Researcher: The target is an anti-sigma factor antagonist from Actinomycetota: MTPRARRMGPSRTAARRWSHRARPSDDVGGEMLEIQVEQSDDYTVCRPVGELDAYTVNQFRETLASFAGVPRLVIDLSLVPFMDSAGLGALIGGIRRARENDGEVAVACNRPTLTRLLHTTGFDRIVEVTETLDGAIDAVQAAGSPRD

The starting design is a 74-residue minibinder: QKKIDWKKLAKEWAENREVFRAAGIPDSKLDEAVEKLAKGDLSDDEFLEALWNLFDFSEEFDKKLREERRKARQ

How does it sit?

Modeller: Binder helix 4 lays Phe47, Leu48, Leu51, Trp52 and Phe55 across a hydrophobic patch that includes target Leu88, Ile92, Phe123 and Ile126. From helix 1, Trp13 hydrogen-bonds to the target Thr121 backbone and Glu12 pairs with target Arg125. All structures and outcomes here are computed, without experimental confirmation.

Researcher: The first step is p.Trp52Gly/p.Arg70Lys. Trp52 hydrogen-bonds to the target Gly89 backbone and covers target Ile92, Gly93 and Arg96; Arg70 has no steady contact. Is predicted binding increased, decreased or unchanged?

Modeller: Increased, so this becomes the parent sequence, on which further swaps are made. Gly52 only grazes target Ile92, Lys70 stays free, and Phe55 gains target Ser85. The contacts do not explain the improvement.

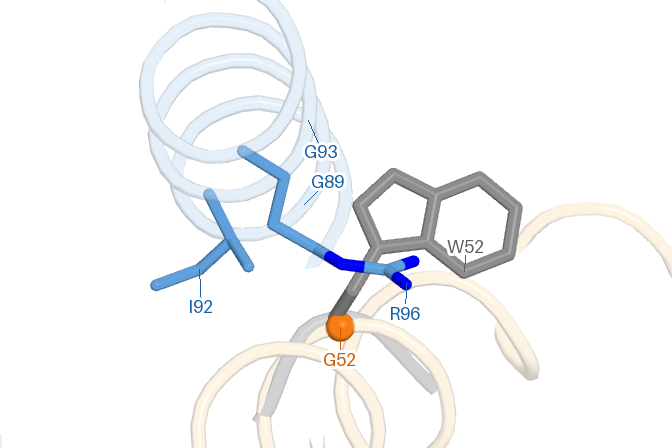
The p.Trp52Gly swap, old side chain gray and new residue orange, with target Gly89, Ile92, Gly93 and Arg96 in blue. Here and below, any dashes link polar atoms that lie close in one sampled model; the description keeps to bonds found in a majority of the models.

Researcher: Phe47 rests on target Gly122 and Ile126. Does p.Phe47Ile leave the target more firmly bound in the model?

Modeller: No, far less firmly, so the parent stays. Ile47 keeps target Ile126 but loses Gly122. A flat ring can lie close against glycine's exposed backbone, which the shorter, branched isoleucine probably cannot reach.

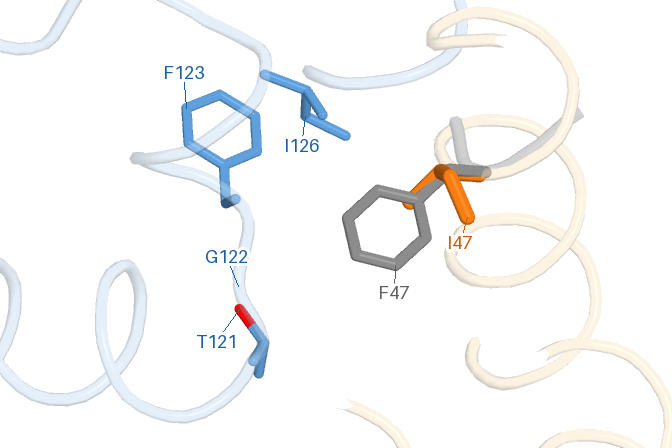
The p.Phe47Ile swap beside target Gly122 and Ile126.

Researcher: Next is p.Trp13Tyr/p.Ala23Leu/p.Phe55Met. Trp13 bonds to target Thr121, Ala23 to the target Ser85 backbone, and Phe55 touches target Ser85, Leu88 and Ile92. Is the binder predicted to attach better?

Modeller: Yes, it attaches better, and all three carry forward. Tyr13 preserves the hydrogen bond, Leu23 lies against target Asp84 and Ser85, and Met55 meets target Ser85, Leu88 and Gly89. Leucine may fill space that alanine leaves empty, though this step cannot separate the swaps.

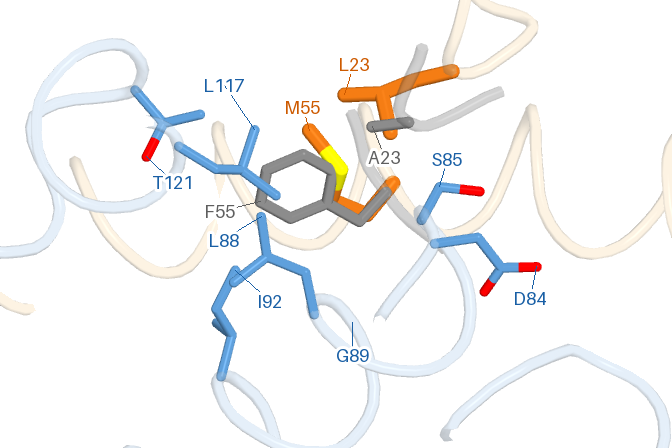
The p.Ala23Leu/p.Phe55Met swaps with target Asp84, Ser85, Leu88 and Gly89.

Researcher: Leu48 nestles among target Ile92, Arg96 and Ile126, while Asp62 lies near the like-charged target Asp84. Is p.Leu48Arg/p.Asp62Glu a predicted upgrade?

Modeller: No, a large downgrade, and it is dropped. The binder has no reliable placement, so there are no contacts to read. Arginine beside target Arg96 could plausibly cause repulsion.

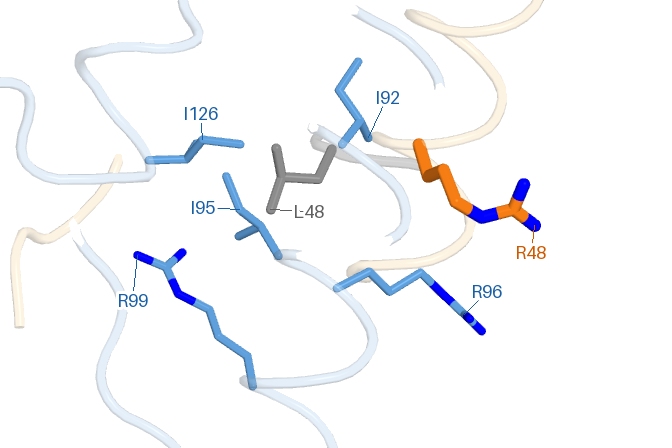
The p.Leu48Arg swap with target Ile92, Arg96, Arg99 and Ile126.

Researcher: Ile4 touches target Arg125, Asp45 pairs with target Arg96, and Leu65 has no steady partner. How would you classify p.Ile4Thr/p.Asp45Glu/p.Leu65His?

Modeller: Predicted binding is essentially unchanged, and the parent stands. Thr4 still reaches target Arg125, while Glu45 and His65 make no lasting contact. The lost salt bridge may be dispensable.

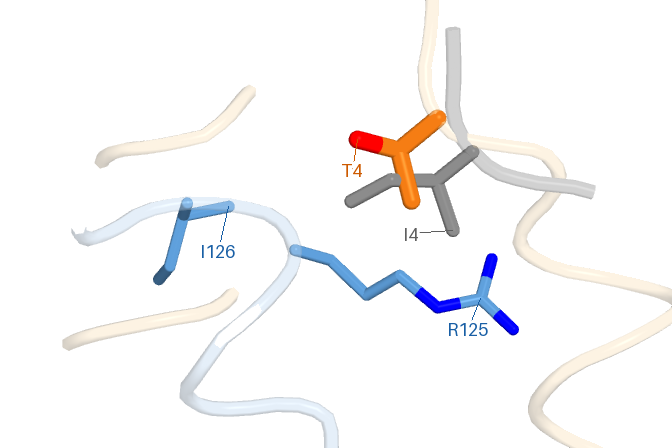
The p.Ile4Thr swap near target Arg125 and Ile126.

Researcher: In p.Gln1Ser/p.Lys2Gly/p.Lys71Arg, none of the original residues steadily meets the target. Is the modelled hold firmer?

Modeller: No, about as firm, so they are not kept. The replacements also stay off the interface, which probably explains it.

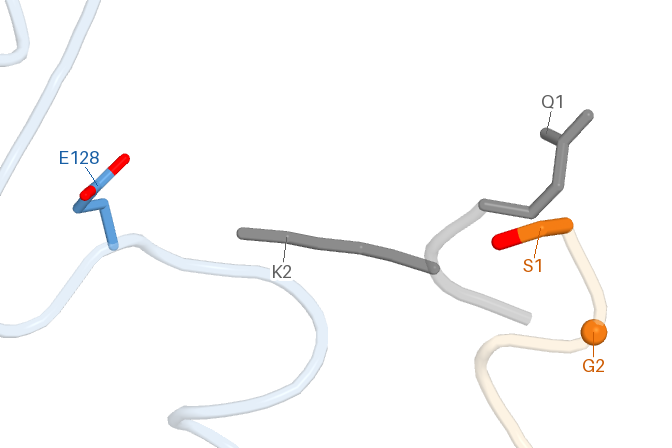
The p.Gln1Ser/p.Lys2Gly swaps with target Glu128.

Researcher: Ile4 contacts target Arg125, Leu23 contacts target Asp84 and Ser85, and Ser58 hydrogen-bonds to that serine. Does the binder attach better after p.Ile4Val/p.Leu23Ile/p.Ser58Leu?

Modeller: No, it is predicted to attach about as before, and the parent remains. Val4 keeps its contact, Ile23 adds target Leu117 and backbone hydrogen bonding with target Ser85, and Leu58 loses touch. Gains and losses may cancel.

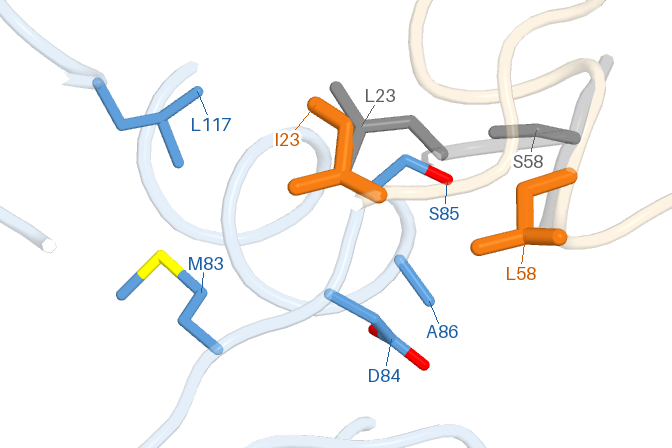
The p.Leu23Ile/p.Ser58Leu swaps around target Asp84, Ser85 and Leu117.

Researcher: Asp44 leans on target Ile126, and Glu49 on target Arg96. Is p.Asp44Glu/p.Glu49Asp an upgrade?

Modeller: No, a sideways move in the prediction, and it is set aside. Glu44 forms a salt bridge with target Arg99 and Asp49 with target Arg96, but binder Asp45 loses its own. Exposed charge pairs compete with water, so rearranging them may yield little.

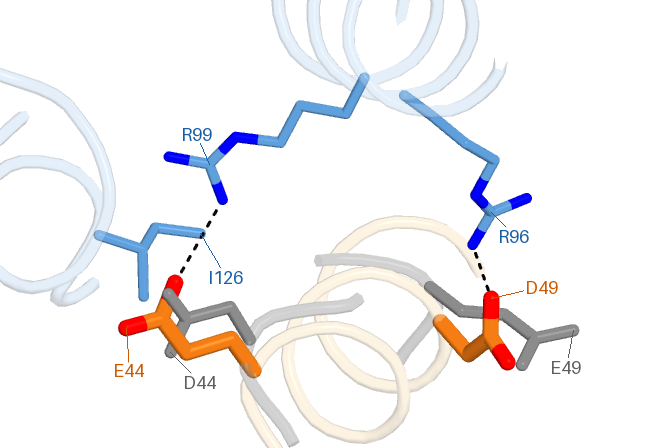
The p.Asp44Glu/p.Glu49Asp swaps with target Arg96, Arg99 and Ile126.

Researcher: Asp44 touches target Ile126, Glu59 pairs with target Arg61 and touches target Ala86, and Asp62 sits near target Asp84. Does p.Asp44Lys/p.Glu59Ala/p.Asp62Leu increase predicted binding, decrease it or leave it unchanged?

Modeller: It increases it, giving a new parent sequence. Lys44 keeps target Ile126. Ala59 gives up the salt bridge but its backbone bonds to target Ser85, which Leu62 brushes. Removing negative charge near target Asp84 may help, though no swap is isolated.

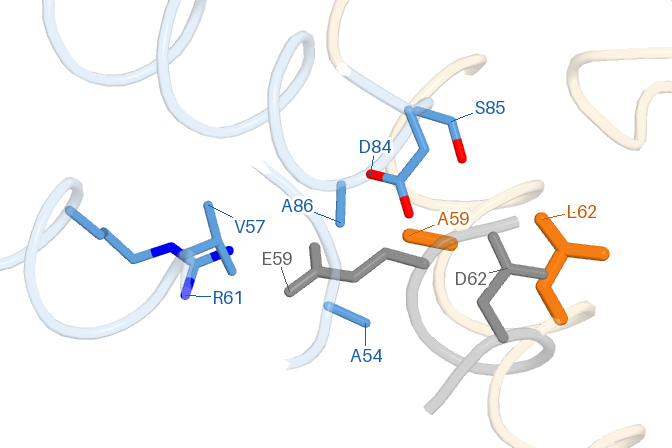
The p.Glu59Ala/p.Asp62Leu swaps with target Arg61, Asp84, Ser85 and Ala86.

Researcher: Trp6 skims target Ile126, Leu9 meets target Gly122, and Phe47 covers both. Is the target expected to be held more firmly with p.Trp6Leu/p.Leu9Phe/p.Phe47Leu?

Modeller: No, much less firmly, and the swaps are discarded. Leu6 loses contact, Phe9 touches target Gly122 and Arg125, and Leu47 retains only target Ile126. That echoes isoleucine at 47, making the missing ring a likely contributor.

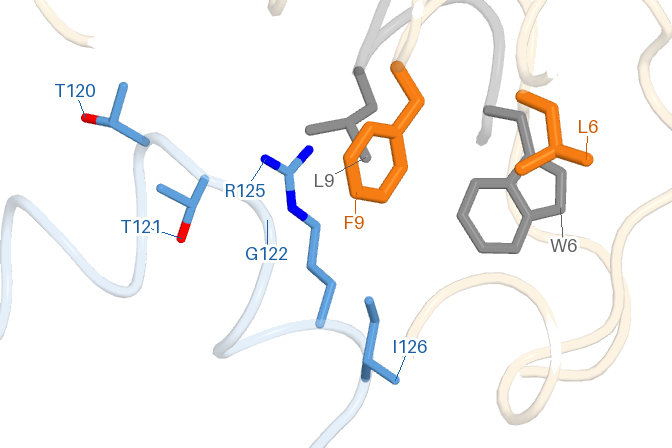
The p.Trp6Leu/p.Leu9Phe swaps near target Gly122, Arg125 and Ile126.

Researcher: Leu9 and Phe47 share target Gly122, while Leu51 reaches target Ile92, Thr121 and Phe123. Does p.Leu9Tyr/p.Phe47Tyr/p.Leu51Ile improve modelled attachment?

Modeller: No, it attaches far less well, so the parent holds. Both tyrosines keep the old contacts, and Tyr47 adds a hydrogen bond to the target Thr121 backbone, but Ile51 reaches only target Ile92. Poorer packing at 51 or the cost of burying hydroxyls could outweigh that bond.

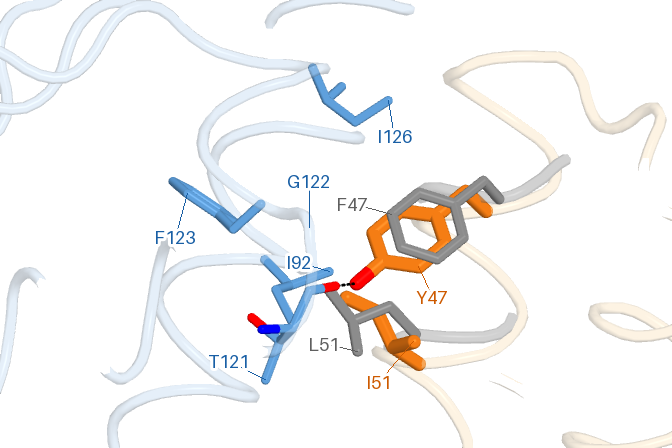
The p.Phe47Tyr/p.Leu51Ile swaps with target Ile92, Thr121, Gly122 and Phe123.

Researcher: Leu9, Lys44 and Glu49 touch target Gly122, Ile126 and Arg96, respectively. Is p.Leu9Met/p.Lys44Leu/p.Glu49Ala an upgrade?

Modeller: No, a large computed downgrade, and it is not adopted. Leu44 and Ala49 keep those partners, but Met9 moves to target Arg125. The binder shifts and Phe47 loses both its contacts, which may account for the drop. Which swap causes the shift is unclear.

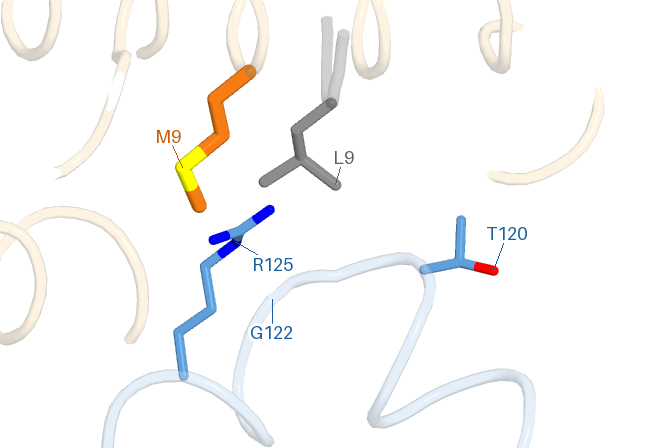
The p.Leu9Met swap beside target Gly122 and Arg125.

Researcher: Leu48 sits against target Ile92, Arg96 and Ile126, and Arg66 grazes target Ala54 and Tyr55. How do you classify p.Leu48Phe/p.Arg66Phe?

Modeller: Predicted binding is sharply decreased, leaving the parent in place. No dependable binding arrangement emerges. A rigid ring may be too bulky at 48, but the swap at 66 could also contribute.

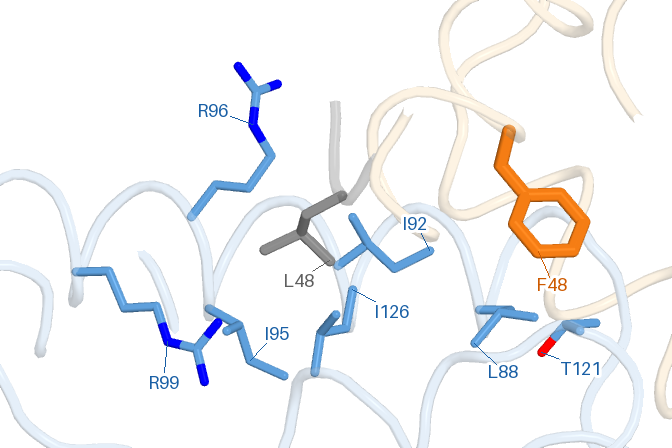
The p.Leu48Phe swap, overlaid on the earlier design's pose, with target Ile92, Arg96 and Ile126.

Researcher: Val19 touches target Thr120, Leu51 spans target Ile92, Thr121 and Phe123, and Leu62 brushes target Ser85. Does p.Val19Thr/p.Leu51Val/p.Leu62Phe give a firmer predicted hold?

Modeller: No, a weaker one, so it is dropped. Thr19 keeps its partner and Phe62 meets target Asp84 and Ser85, but Val51 retains only target Ile92. As with isoleucine, branching next to the backbone seems to lack leucine's reach.

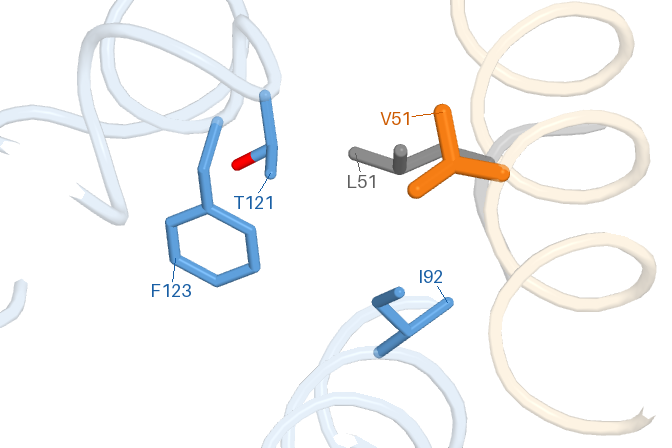
The p.Leu51Val swap with target Ile92, Thr121 and Phe123.

Researcher: Ser58 hydrogen-bonds to target Ser85. Is the binder expected to attach better after p.Ser58Gly?

Modeller: Yes, better, and this becomes the parent sequence. Gly58 hardly touches target Ser85, but binder Leu23 gains a backbone hydrogen bond to it and Ala59 settles against it. Removing the side chain probably lets these neighbours approach more closely.

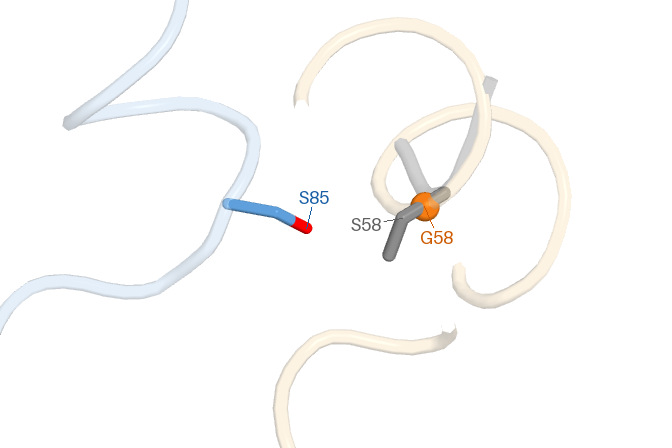
The p.Ser58Gly swap next to target Ser85.

Researcher: Leu48 contacts target Ile92, Arg96 and Ile126, Glu49 touches that arginine, and Gly52 skims target Ile92. Is p.Leu48Glu/p.Glu49Trp/p.Gly52Trp an upgrade?

Modeller: No, a predicted sideways move, so the parent stays. Glu48 loses target Ile92 but pairs with target Arg96 and Arg99. Trp49 makes only glancing contact, and Trp52 recovers its starting contacts. Complementary charge may offset lost packing, so 48 need not be hydrophobic, at least alongside these swaps.

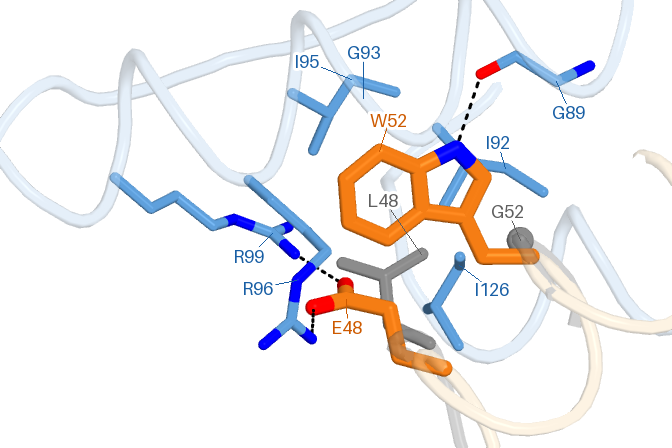
The p.Leu48Glu/p.Gly52Trp swaps with target Gly89, Ile92, Arg96 and Arg99.

Researcher: Leu23 touches target Asp84, Ser85 and Leu117, Ala59 touches target Ser85 and Ala86, and Leu62 grazes the serine. What is the predicted effect of p.Leu23Ala/p.Ala59Pro/p.Leu62Ala on binding?

Modeller: Greatly decreased, and none is kept. The binder shifts: Ala23 retains target Leu117 and a backbone bond to target Ser85, Pro59 loses contact, and Ala62 just reaches target Ala54. Proline lacks a backbone amide hydrogen and may distort helix 4.

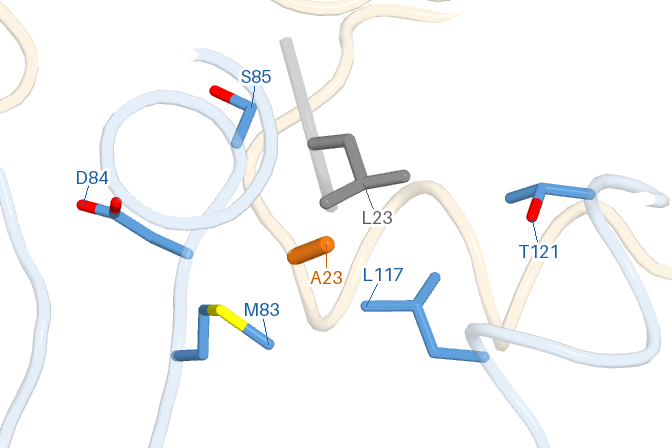
The p.Leu23Ala swap with target Met83, Asp84, Ser85 and Leu117.

Researcher: With Leu23 again on target Asp84, Ser85 and Leu117, does p.Leu23Ala alone leave the target more firmly bound?

Modeller: No, less firmly in the model, so leucine stays. Ala23 keeps only a backbone hydrogen bond to target Ser85, suggesting that leucine's packing matters. The loss is smaller than in the previous step, so the swaps at 59 or 62 probably do additional harm there.

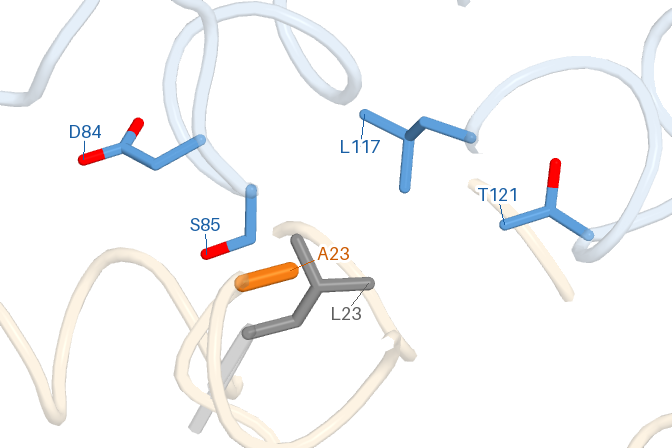
The p.Leu23Ala swap with target Asp84, Ser85, Leu117 and Thr121.

Researcher: Which design comes out best?

Modeller: The parent sequence established by p.Ser58Gly: QKKIDWKKLAKEYAENREVFRALGIPDSKLDEAVEKLAKGDLSKDEFLEALGNLMDFGAEFLKKLREERKKARQ

It carries p.Trp13Tyr/p.Ala23Leu/p.Asp44Lys/p.Trp52Gly/p.Phe55Met/p.Ser58Gly/p.Glu59Ala/p.Asp62Leu/p.Arg70Lys. Its interface is modelled confidently, and its predicted binding is far better than the starting design's.

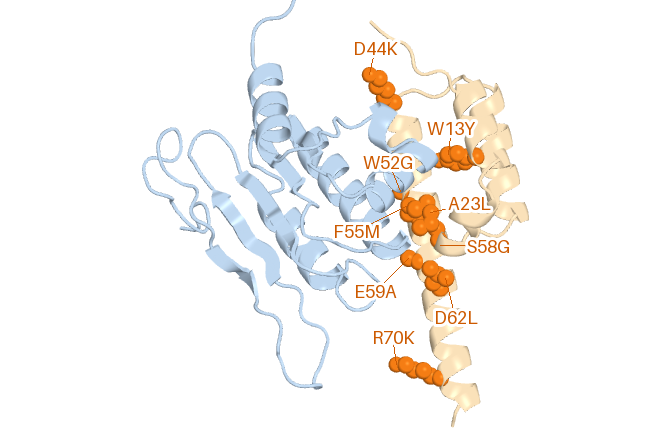
The final complex, target pale blue and binder pale orange, with side chains that differ from the start as orange spheres.

Researcher: What does this target want from a binder?

Modeller: The predictions favor a closely fitted hydrophobic core: Phe47 over target Gly122 and Ile126, Leu51 reaching target Ile92 and Phe123, and Leu48 beside target Ile92 and Arg96. Of these, only Phe47 is tested alone. Around them, Tyr13 bonds to the target Thr121 backbone, Glu12 pairs with target Arg125, and Met55 covers target Leu88.

Near target Asp84 and Ser85, they favor leucine over alanine at binder position 23, with isoleucine apparently tolerated, and glycine at 58. Uncharged Ala59 and Leu62 are favored as part of a group.

They argue against losing the ring at 47 and, less certainly because the swaps come in groups, against valine or isoleucine at 51, arginine or phenylalanine at 48, and proline at 59. Every step replacing Leu9 also fares badly. Reshuffling salt bridges offers little, and a residue with more contacts is not always preferable, as the glycines at 52 and 58 suggest.